# Substitutions in an antibody Fv against a DUF1871 protein

The target is a DUF1871 domain-containing protein from Enterobacterales.

Target sequence: MNDAIMREKVRYILLHEWDPIGVSELTEAQDEYDSYVQPMCEIINQGKDATEIYSYLCWIVNDYMCLDIDEETNRIVASKLSMLH

Starting heavy and light chains, each numbered sequentially: VH: EVQLVQSGGGLVKPGGSLRLSCAASGITLSDNYMSWVRQAPGKGLEWVSVINTNGNTAYADSVKGRFTISRDNSKNTLYLQMNSLRAEDTAVYYCARISDETDTSDYFDYWGQGTLVTVSS VL: DIQMTQSPSSLSASVGDRVTITCRASQSILNFLNWYQQKPGKAPKLLIYAASNLQSGVPSRFSGSGSETEFTLTISSLHPDDFATYYCQQSLDLASLTFGQGTKVEIK

In silico complex, binder last:
């Protein structure tokens, strides 16, 4: 998969499937998770597995955003992201 | 020229096991996404499993926990281990490569010839 | 999982007819939609990738359109060689690469 396709898929998944803040339907918030896209692409390109990606998603939600973790969503999202390499 | 040559398959009783093989030439399996797709007689295509370049795997819900995709890089061969087989697993099984040669999408570009698995009492 | 629904399930048409097959996704898949042709006893063959891009070697009478949840495959003038079953397939979610149920095109 090339970097442009991966980046587009990561951006979509973070906004529409992960969306821990709940902003995916707000036109003015479509860039809310853009700062996570490049770091996520780097993690994927390093060959991190779903467990490692899950831990990273949980850290962002709990420690950085200070939100409760939806563990099932984070597992599903991590599994999808781990396949993008 | 890329070729995917399948082997294995046959008749097996419910609850039994079978391993399918897909030997590749013209590509290196560890550099490619590889997938299994099945087609029950007279029915449509059903995706079964995928393995990416890192060895990460995913499975259709209908086979999860019973089937295992793997590869042996030294033999350039993809495998599907099928356990706890059921009548509804009866199908022609294809191995296929997912191409990343374009900048626009991922798609199945090379397919094996298909291997019939029949699960019957 | 992303459900892919094709319509119609089958159709009969004459040589020279315009044929349109529709594929609907249960959620947006952007443009990550592929079309395949399968003839009896053979593996599928890619026709269209990323909704609208014609694969090399595929006749120009085939075209694809759509995005998000609604996609179409069009054969502008049906040829006898186009008797086959056609499948759509989404490639957004690589952890679950689902196909539509297929559309059988029969030549009258």
């Amino acid at each position: 998969m090339n970097d442009a396709i991966m980046r587009e898929k990561v951006r979509y998944i973070l906004l529409h499937e992960w969306d821990p803040i709940g902003v995916s339907e707000l036109t003015e918030a479509q860039d809310e998770y853009d700062s996570y896209v490049q770091p996520m692409c780097e993690i994927i390109n390093q060959g991190k597995d779903a467990t490692e990606i899950y831990s990273y998603l949980c850290w962002i939600v709990n420690d950085y955003m200070c939100l409760d973790i939806d563990e099932e969503t984070n597992r599903i999202v991590a599994s999808k992201l781990s396949m993008l390499h | 020229e890329v070729q995917l040559v399948q082997s294995g398959g046959g008749l097996v009783k419910p609850g039994g096991s079978l391993r399918l093989s897909c030997a590749a030439s013209g590509i290196t399996l560890s550099d490619n996404y590889m997938s299994w797709v099945r087609q029950a007689p007279g029915k449509g295509l059903e995706w079964v499993s995928v393995i990416n370049t890192n060895g990460n795997t995913a499975y259709a819900d209908s086979v999860k926990g019973r089937f295992t995709i793997s590869r042996d890089n030294s033999k350039n061969t993809l495998y599907l281990q099928m356990n706890s087989l059921r009548a509804e697993d009866t199908a022609v099984y294809y191995c296929a490569r997912i191409s990343d040669e374009t900048d626009t999408s991922d798609y199945f570009d090379y397919w094996g010839q298909g291997t019939l698995v029949t699960v019957s009492s | 999982d992303i459900q892919m629904t094709q319509s119609p399930s089958s159709l009969s048409a004459s040589v020279g007819d315009r044929v349109t097959i529709t594929c609907r996704a249960s959620q947006s898949i952007l443009n990550f939609l592929n079309w395949y042709q399968q003839k009896p006893g053979k593996a599928p063959k890619l026709l269209i990738y990323a909704a609208s891009n014609l694969q090399s070697g595929v006749p120009s009478r085939f075209s694809g359109s759509g995005s998000e949840t609604e996609f179409t495959l069009t054969i502008s003038s049906l040829h006898p060689d186009d008797f086959a079953t056609y499948y759509c397939q989404q490639s957004l979610d690589l952890a679950s690469l689902t196909f539509g149920q297929g559309t059988k095109v029969e030549i009258k």

All structures and changes in binding described here are computed predictions, not measurements.

## 1. Light p.Ser28Val

Light Ser28, in CDR-L1, rests against target Tyr12 and hydrogen-bonds to it through its own backbone. What does a hydrophobic valine do here?

Result: Affinity is expected to stay about the same, so the starting design remains the parent, the best design so far. Valine keeps both contacts, and a backbone bond needs no serine hydroxyl.

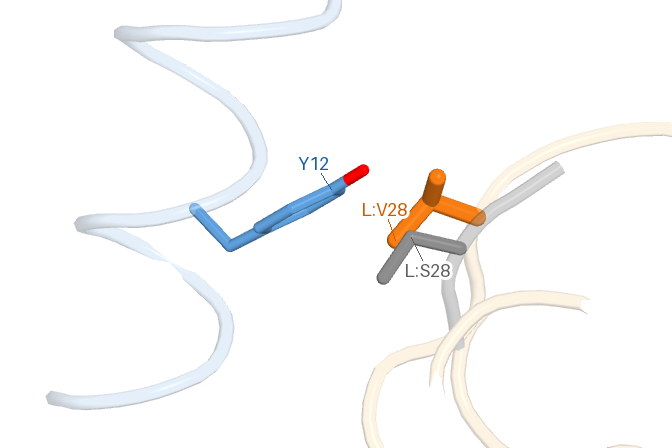
Light p.Ser28Val beside target Tyr12, with the old side chain gray, the new one orange and target residues blue. The close-ups each come from a single predicted structure, whose polar contacts are dashed; a bond that most other predictions lack is treated as absent in the text.

## 2. Heavy p.Asn56Ser

Heavy Asn56, in CDR-H2, hydrogen-bonds to the backbone of target Ser82. Can a shorter polar residue do the same job?

Result: The substitution is expected to reduce affinity and is dropped. Serine only grazes target Asp49, Ser82 and Met83, probably lacking the reach for the bond. Heavy Asn54 also loses target His85, and heavy Ala58 loses target Met83.

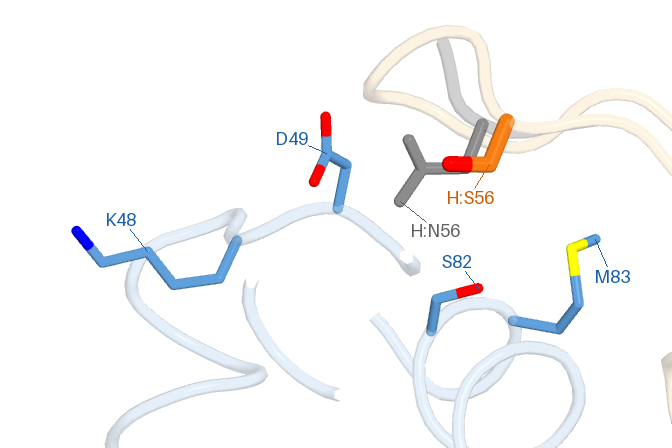
Heavy p.Asn56Ser with target Lys48, Asp49, Ser82 and Met83.

## 3. Light p.Leu92Glu

Light Leu92, in CDR-L3, lies against target Tyr12. What happens when a negative charge replaces it?

Result: Glutamate is expected to enhance affinity, and this variant becomes the parent. It gives up Tyr12 for a salt bridge with target Lys80, which seems to outweigh sitting near the like-charged target Glu17. Contacts shift elsewhere too: heavy Asn54 moves from target His85 to Gly47, and heavy Asn56 gains a bond to the backbone of target Lys48.

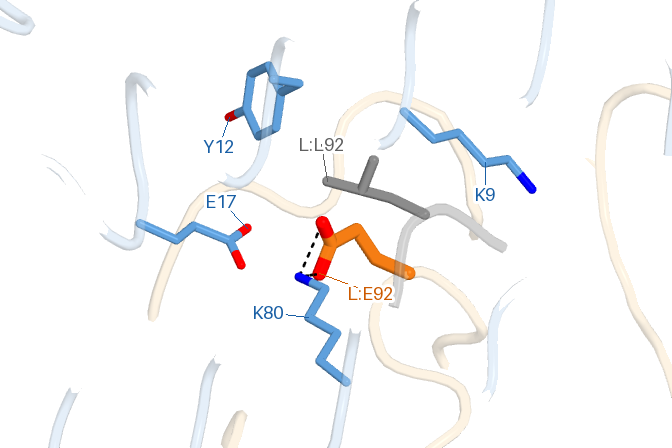
Light p.Leu92Glu with target Lys9, Tyr12, Glu17 and Lys80.

## 4. Heavy p.Asp106Glu

In this parent, heavy Asp106 of CDR-H3 hydrogen-bonds to target His85. Does it matter if the same charge reaches one carbon further?

Result: Little change in affinity is expected, and the parent stays. Glutamate pairs with target Lys9 instead, while heavy Asn52, Thr53 and Asn54 pick up bonds to target His85. The rearrangement may amount to an even trade.

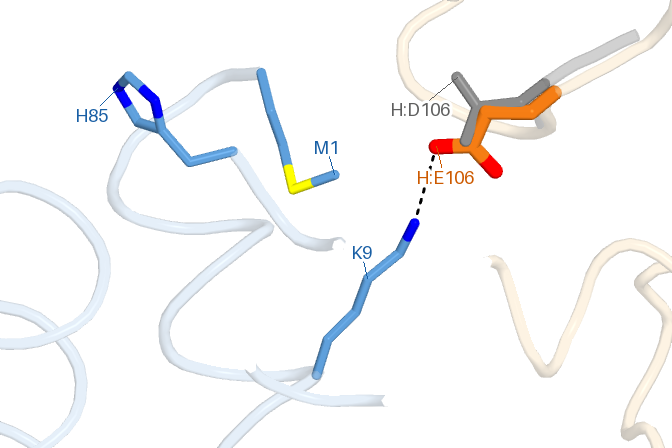
Heavy p.Asp106Glu with target Met1, Lys9 and His85.

## 5. Heavy p.Asn52Thr

Heavy Asn52, in CDR-H2, bonds to the backbone of target Ser82 and nestles against target Met83. Can threonine fill both roles?

Result: Reduced affinity is expected, so asparagine stays. Threonine still touches Met83 but misses the bond, and heavy Val50 loses its contact with Met83. As at heavy position 56, the longer amide seems better placed to reach the target's backbone.

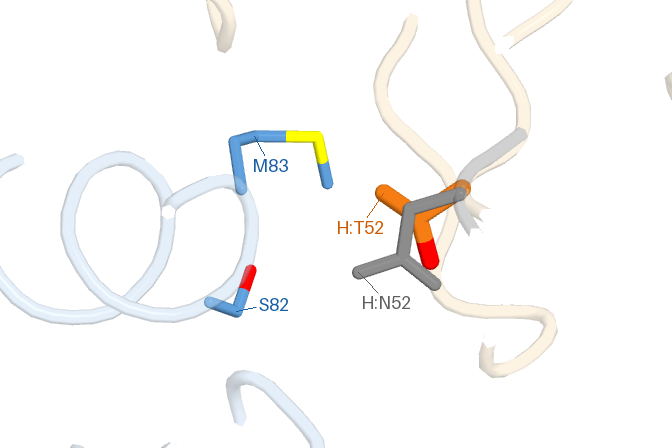
Heavy p.Asn52Thr with target Ser82 and Met83.

## 6. Heavy p.Tyr33Trp

Heavy Tyr33, in CDR-H1, hydrogen-bonds to the target's C-terminal backbone and lies against target Met83 and His85. How does a larger aromatic ring fare?

Result: Tryptophan is expected to reduce affinity sharply and is discarded. The complex cannot be modelled reliably, so there are no new contacts to read. Losing the tyrosine hydroxyl is a plausible cause, and the extra bulk may contribute.

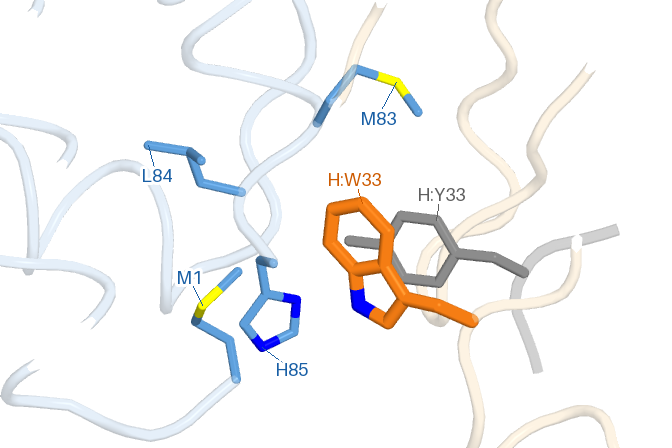
Heavy p.Tyr33Trp with target Met1, Met83, Leu84 and His85.

## 7. Heavy p.Asp100Ile

Heavy Asp100, in CDR-H3, only brushes target His85 in this parent. What follows from swapping its charge for a branched hydrocarbon?

Result: This substitution is expected to enhance affinity and is carried forward. Isoleucine settles against His85, although light Leu30 loses target Tyr12. A nonpolar surface probably covers the histidine better than a carboxylate that had no firm partner.

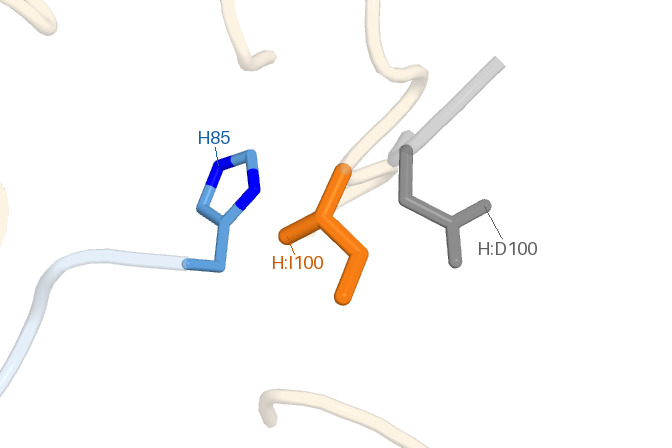
Heavy p.Asp100Ile beside target His85.

## 8. Heavy p.Tyr33Phe

Heavy Tyr33 bonds to the backbone of target Met83 and Leu84, and contacts target Met83 and His85. What if the ring stays and only the hydroxyl goes?

Result: Phenylalanine is expected to reduce affinity greatly, and the parent is retained. The ring keeps its contacts, but both backbone bonds vanish. Heavy Asp106 also switches from target His85 to Lys9. Since tryptophan lacks the hydroxyl too, that group is the likeliest explanation for both outcomes.

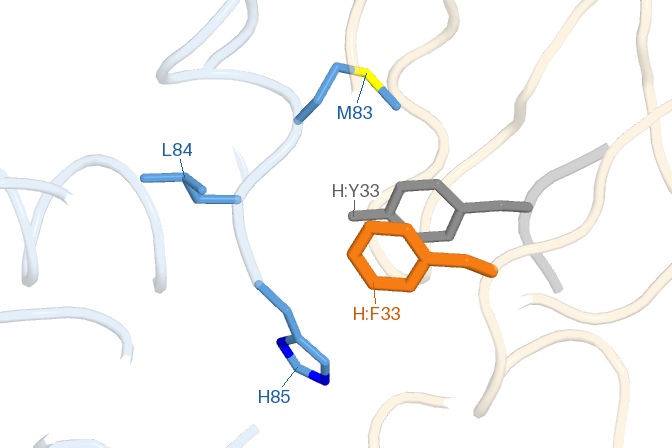
Heavy p.Tyr33Phe with target Met83, Leu84 and His85.

## 9. Light p.Ser28Val

In the current parent, light Ser28 has no stable contact with the target. What does valine do in this setting?

Result: The expected affinity is essentially unchanged, and serine stays. Valine just skims target Tyr12. Light Leu30 regains Tyr12 and light Leu94 gains target Met83, without a clear benefit. Position 28 appears peripheral.

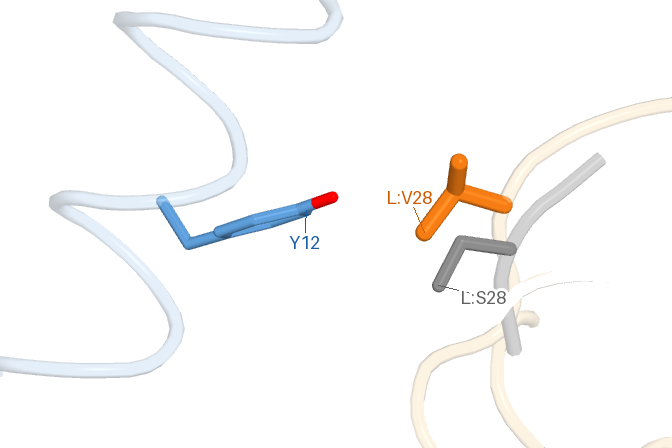
Light p.Ser28Val beside target Tyr12.

## 10. Heavy p.Val50Ile, p.Ala58Asp and p.Ile100Tyr with light p.Asp93Ala

In CDR-H2, heavy Val50 contacts target Met83, and heavy Ala58 lightly touches target Ser79 and Met83. Heavy Ile100 covers target His85, while light Asp93 of CDR-L3 lies against target Lys80. How do three larger residues and one smaller one fare together?

Result: The combination is expected to reduce affinity severely, and none of it is kept. No dependable model of the complex emerges. Crowding near Met83 or His85 could be responsible, as could removing an acid beside Lys80, but no single substitution can be blamed.

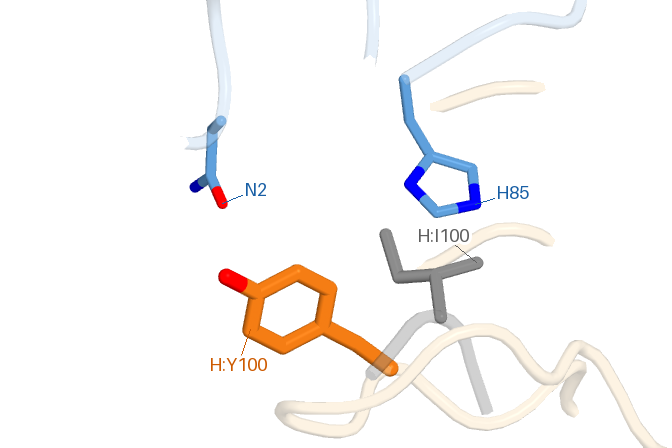
Heavy p.Ile100Tyr with target Asn2 and His85, the variant superimposed on the parent's pose.

## 11. Heavy p.Ile51Leu, p.Thr102Asp and p.Asp106Glu with light p.Ser28Val

Heavy Ile51 of CDR-H2 and light Ser28 make no lasting target contact. In CDR-H3, heavy Thr102 grazes target Ile5, and heavy Asp106 bonds to and rests against target His85. What do these four substitutions add up to?

Result: Together they are expected to enhance affinity, and all four enter the parent. Heavy Glu106 holds His85 while also forming a salt bridge with target Lys9. Heavy Leu51 stays out of contact, and heavy Asp102 and light Val28 merely brush target His85 and Tyr12, respectively. Heavy Asp103, light Leu30 and light Leu94 gain contacts with target Ile5, Tyr12 and Met83, in that order.

The double role of Glu106 is an appealing explanation, but that substitution alone made little difference in an earlier parent, as did Val28. The credit belongs to the set.

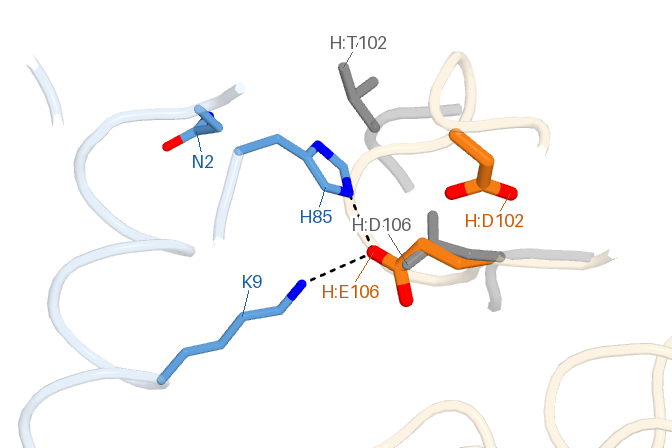
Heavy p.Asp106Glu and p.Thr102Asp with target Asn2, Lys9 and His85.

## 12. Light p.Leu94Ile

Light Leu94, in CDR-L3, sits against target Met83. Is its isomer interchangeable with it?

Result: Isoleucine is expected to reduce affinity substantially, so leucine remains. Ile94 still touches Met83, and light Ala95 now does too, so the contacts do not explain the loss. Branching closer to the backbone may alter the fit or the loop's shape.

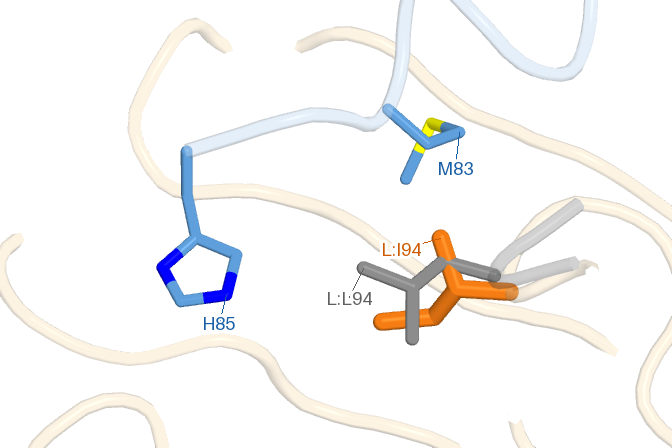
Light p.Leu94Ile with target Met83 and His85.

## 13. Light p.Ala95Ser

Light Ala95, also in CDR-L3, contacts target Ser79. What comes of adding a hydroxyl?

Result: No appreciable shift in affinity is expected, and alanine is kept. Serine preserves the contact and adds hydrogen bonds to Ser79 and the backbone of target Lys80. These may only repay the bonds to water that the polar groups give up.

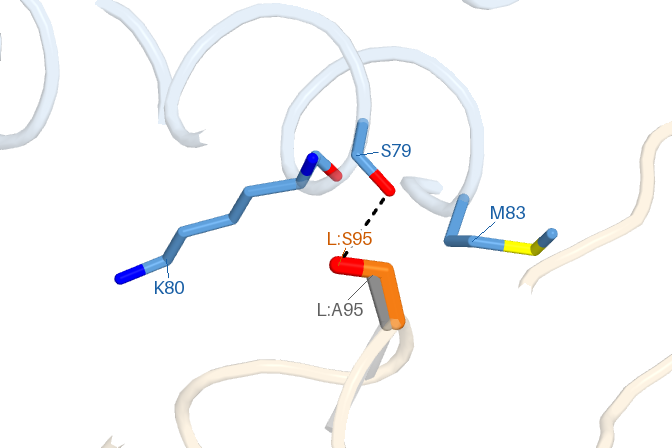
Light p.Ala95Ser with target Ser79, Lys80 and Met83.

## 14. Light p.Leu94Ser

Light Leu94 presents a hydrophobic side chain to target Met83. How does a small polar residue compare?

Result: A steep reduction in affinity is expected, and the parent stands. Serine still touches Met83, as heavy Ala58 and light Ala95 now do. However, heavy Tyr33 no longer lies against Met83, and heavy Glu106 loses its salt bridge with target Lys9. Taken with isoleucine, this suggests that leucine's particular shape matters, beyond its hydrophobicity.

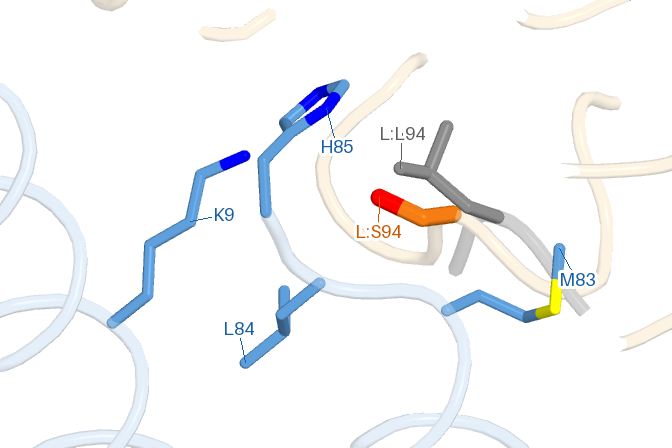
Light p.Leu94Ser with target Lys9, Met83, Leu84 and His85.

## 15. Heavy p.Asp103Gln

Heavy Asp103, in CDR-H3, touches target Met1 and Ile5 and bonds to the backbone of target Asn2. What does a longer, neutral amide change?

Result: Affinity is expected to hold roughly level, leaving the parent in place. Glutamine keeps Ile5 but exchanges Met1 and Asn2 for contact with target His85 and a bond to that residue's backbone. Its own backbone bonds to target Lys9. The two arrangements seem comparable in value.

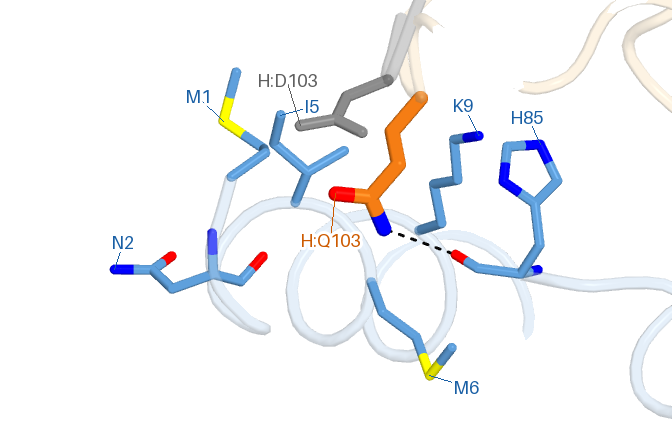
Heavy p.Asp103Gln with target Met1, Asn2, Ile5, Met6, Lys9 and His85.

## 16. Heavy p.Tyr33Phe

Heavy Tyr33 still bonds to the backbone of target Met83 and Leu84 and rests against target Met83 and His85. With CDR-H3 further altered, how does phenylalanine fare?

Result: It is again expected to reduce affinity sharply and is set aside. Phenylalanine keeps only its His85 contact. Heavy Ile100 loses His85 and heavy Glu106 loses its bond to it, although heavy Asn52 gains a bond to that residue's backbone. The hydroxyl probably helps position the target's tail for several binder residues.

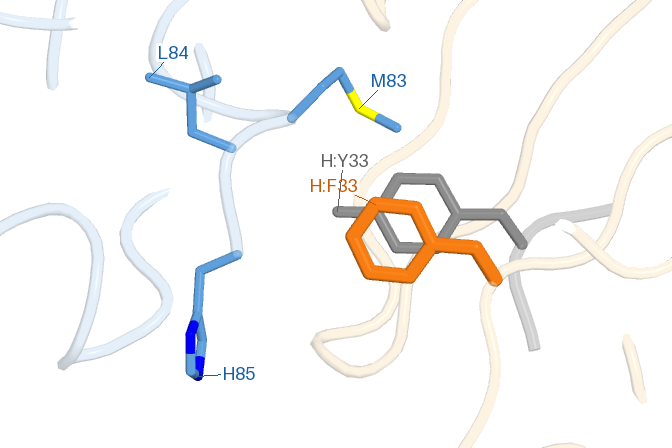
Heavy p.Tyr33Phe with target Met83, Leu84 and His85.

## What this target wants from a binder

The best design comes from trial 11 and is expected to enhance affinity greatly over the start. It carries heavy p.Ile51Leu, p.Asp100Ile, p.Thr102Asp and p.Asp106Glu, with light p.Ser28Val and p.Leu92Glu.

Final sequences: VH: EVQLVQSGGGLVKPGGSLRLSCAASGITLSDNYMSWVRQAPGKGLEWVSVLNTNGNTAYADSVKGRFTISRDNSKNTLYLQMNSLRAEDTAVYYCARISIEDDTSEYFDYWGQGTLVTVSS VL: DIQMTQSPSSLSASVGDRVTITCRASQVILNFLNWYQQKPGKAPKLLIYAASNLQSGVPSRFSGSGSETEFTLTISSLHPDDFATYYCQQSEDLASLTFGQGTKVEIK

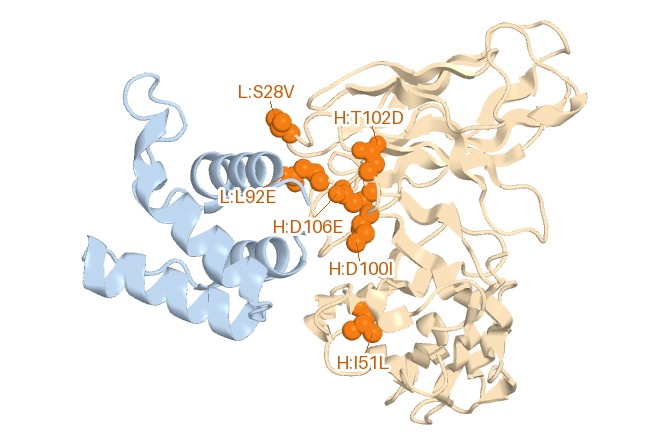
The whole final complex, with the target pale blue, the binder pale orange and side chains that differ from the start as orange spheres.

Above all, the predictions favor a close fit around the target's C-terminal residues, Ser82 to His85. That calls for tyrosine at heavy 33 and asparagines at heavy 52 and 56 to bond with the target's backbone. It also calls for leucine at light 94 against target Met83, and a hydrophobic isoleucine at heavy 100 against target His85.

They also favor acids facing the target's lysines: light Glu92 for Lys80 and, less certainly, heavy Glu106 for Lys9. Light 28, light 95 and heavy 103 tolerate the alternatives tried, and extra hydrogen bonds there need not improve predicted affinity.

The changes to avoid are removing the hydroxyl of heavy Tyr33, shortening heavy Asn52 or Asn56, and reshaping light Leu94, even to its isomer.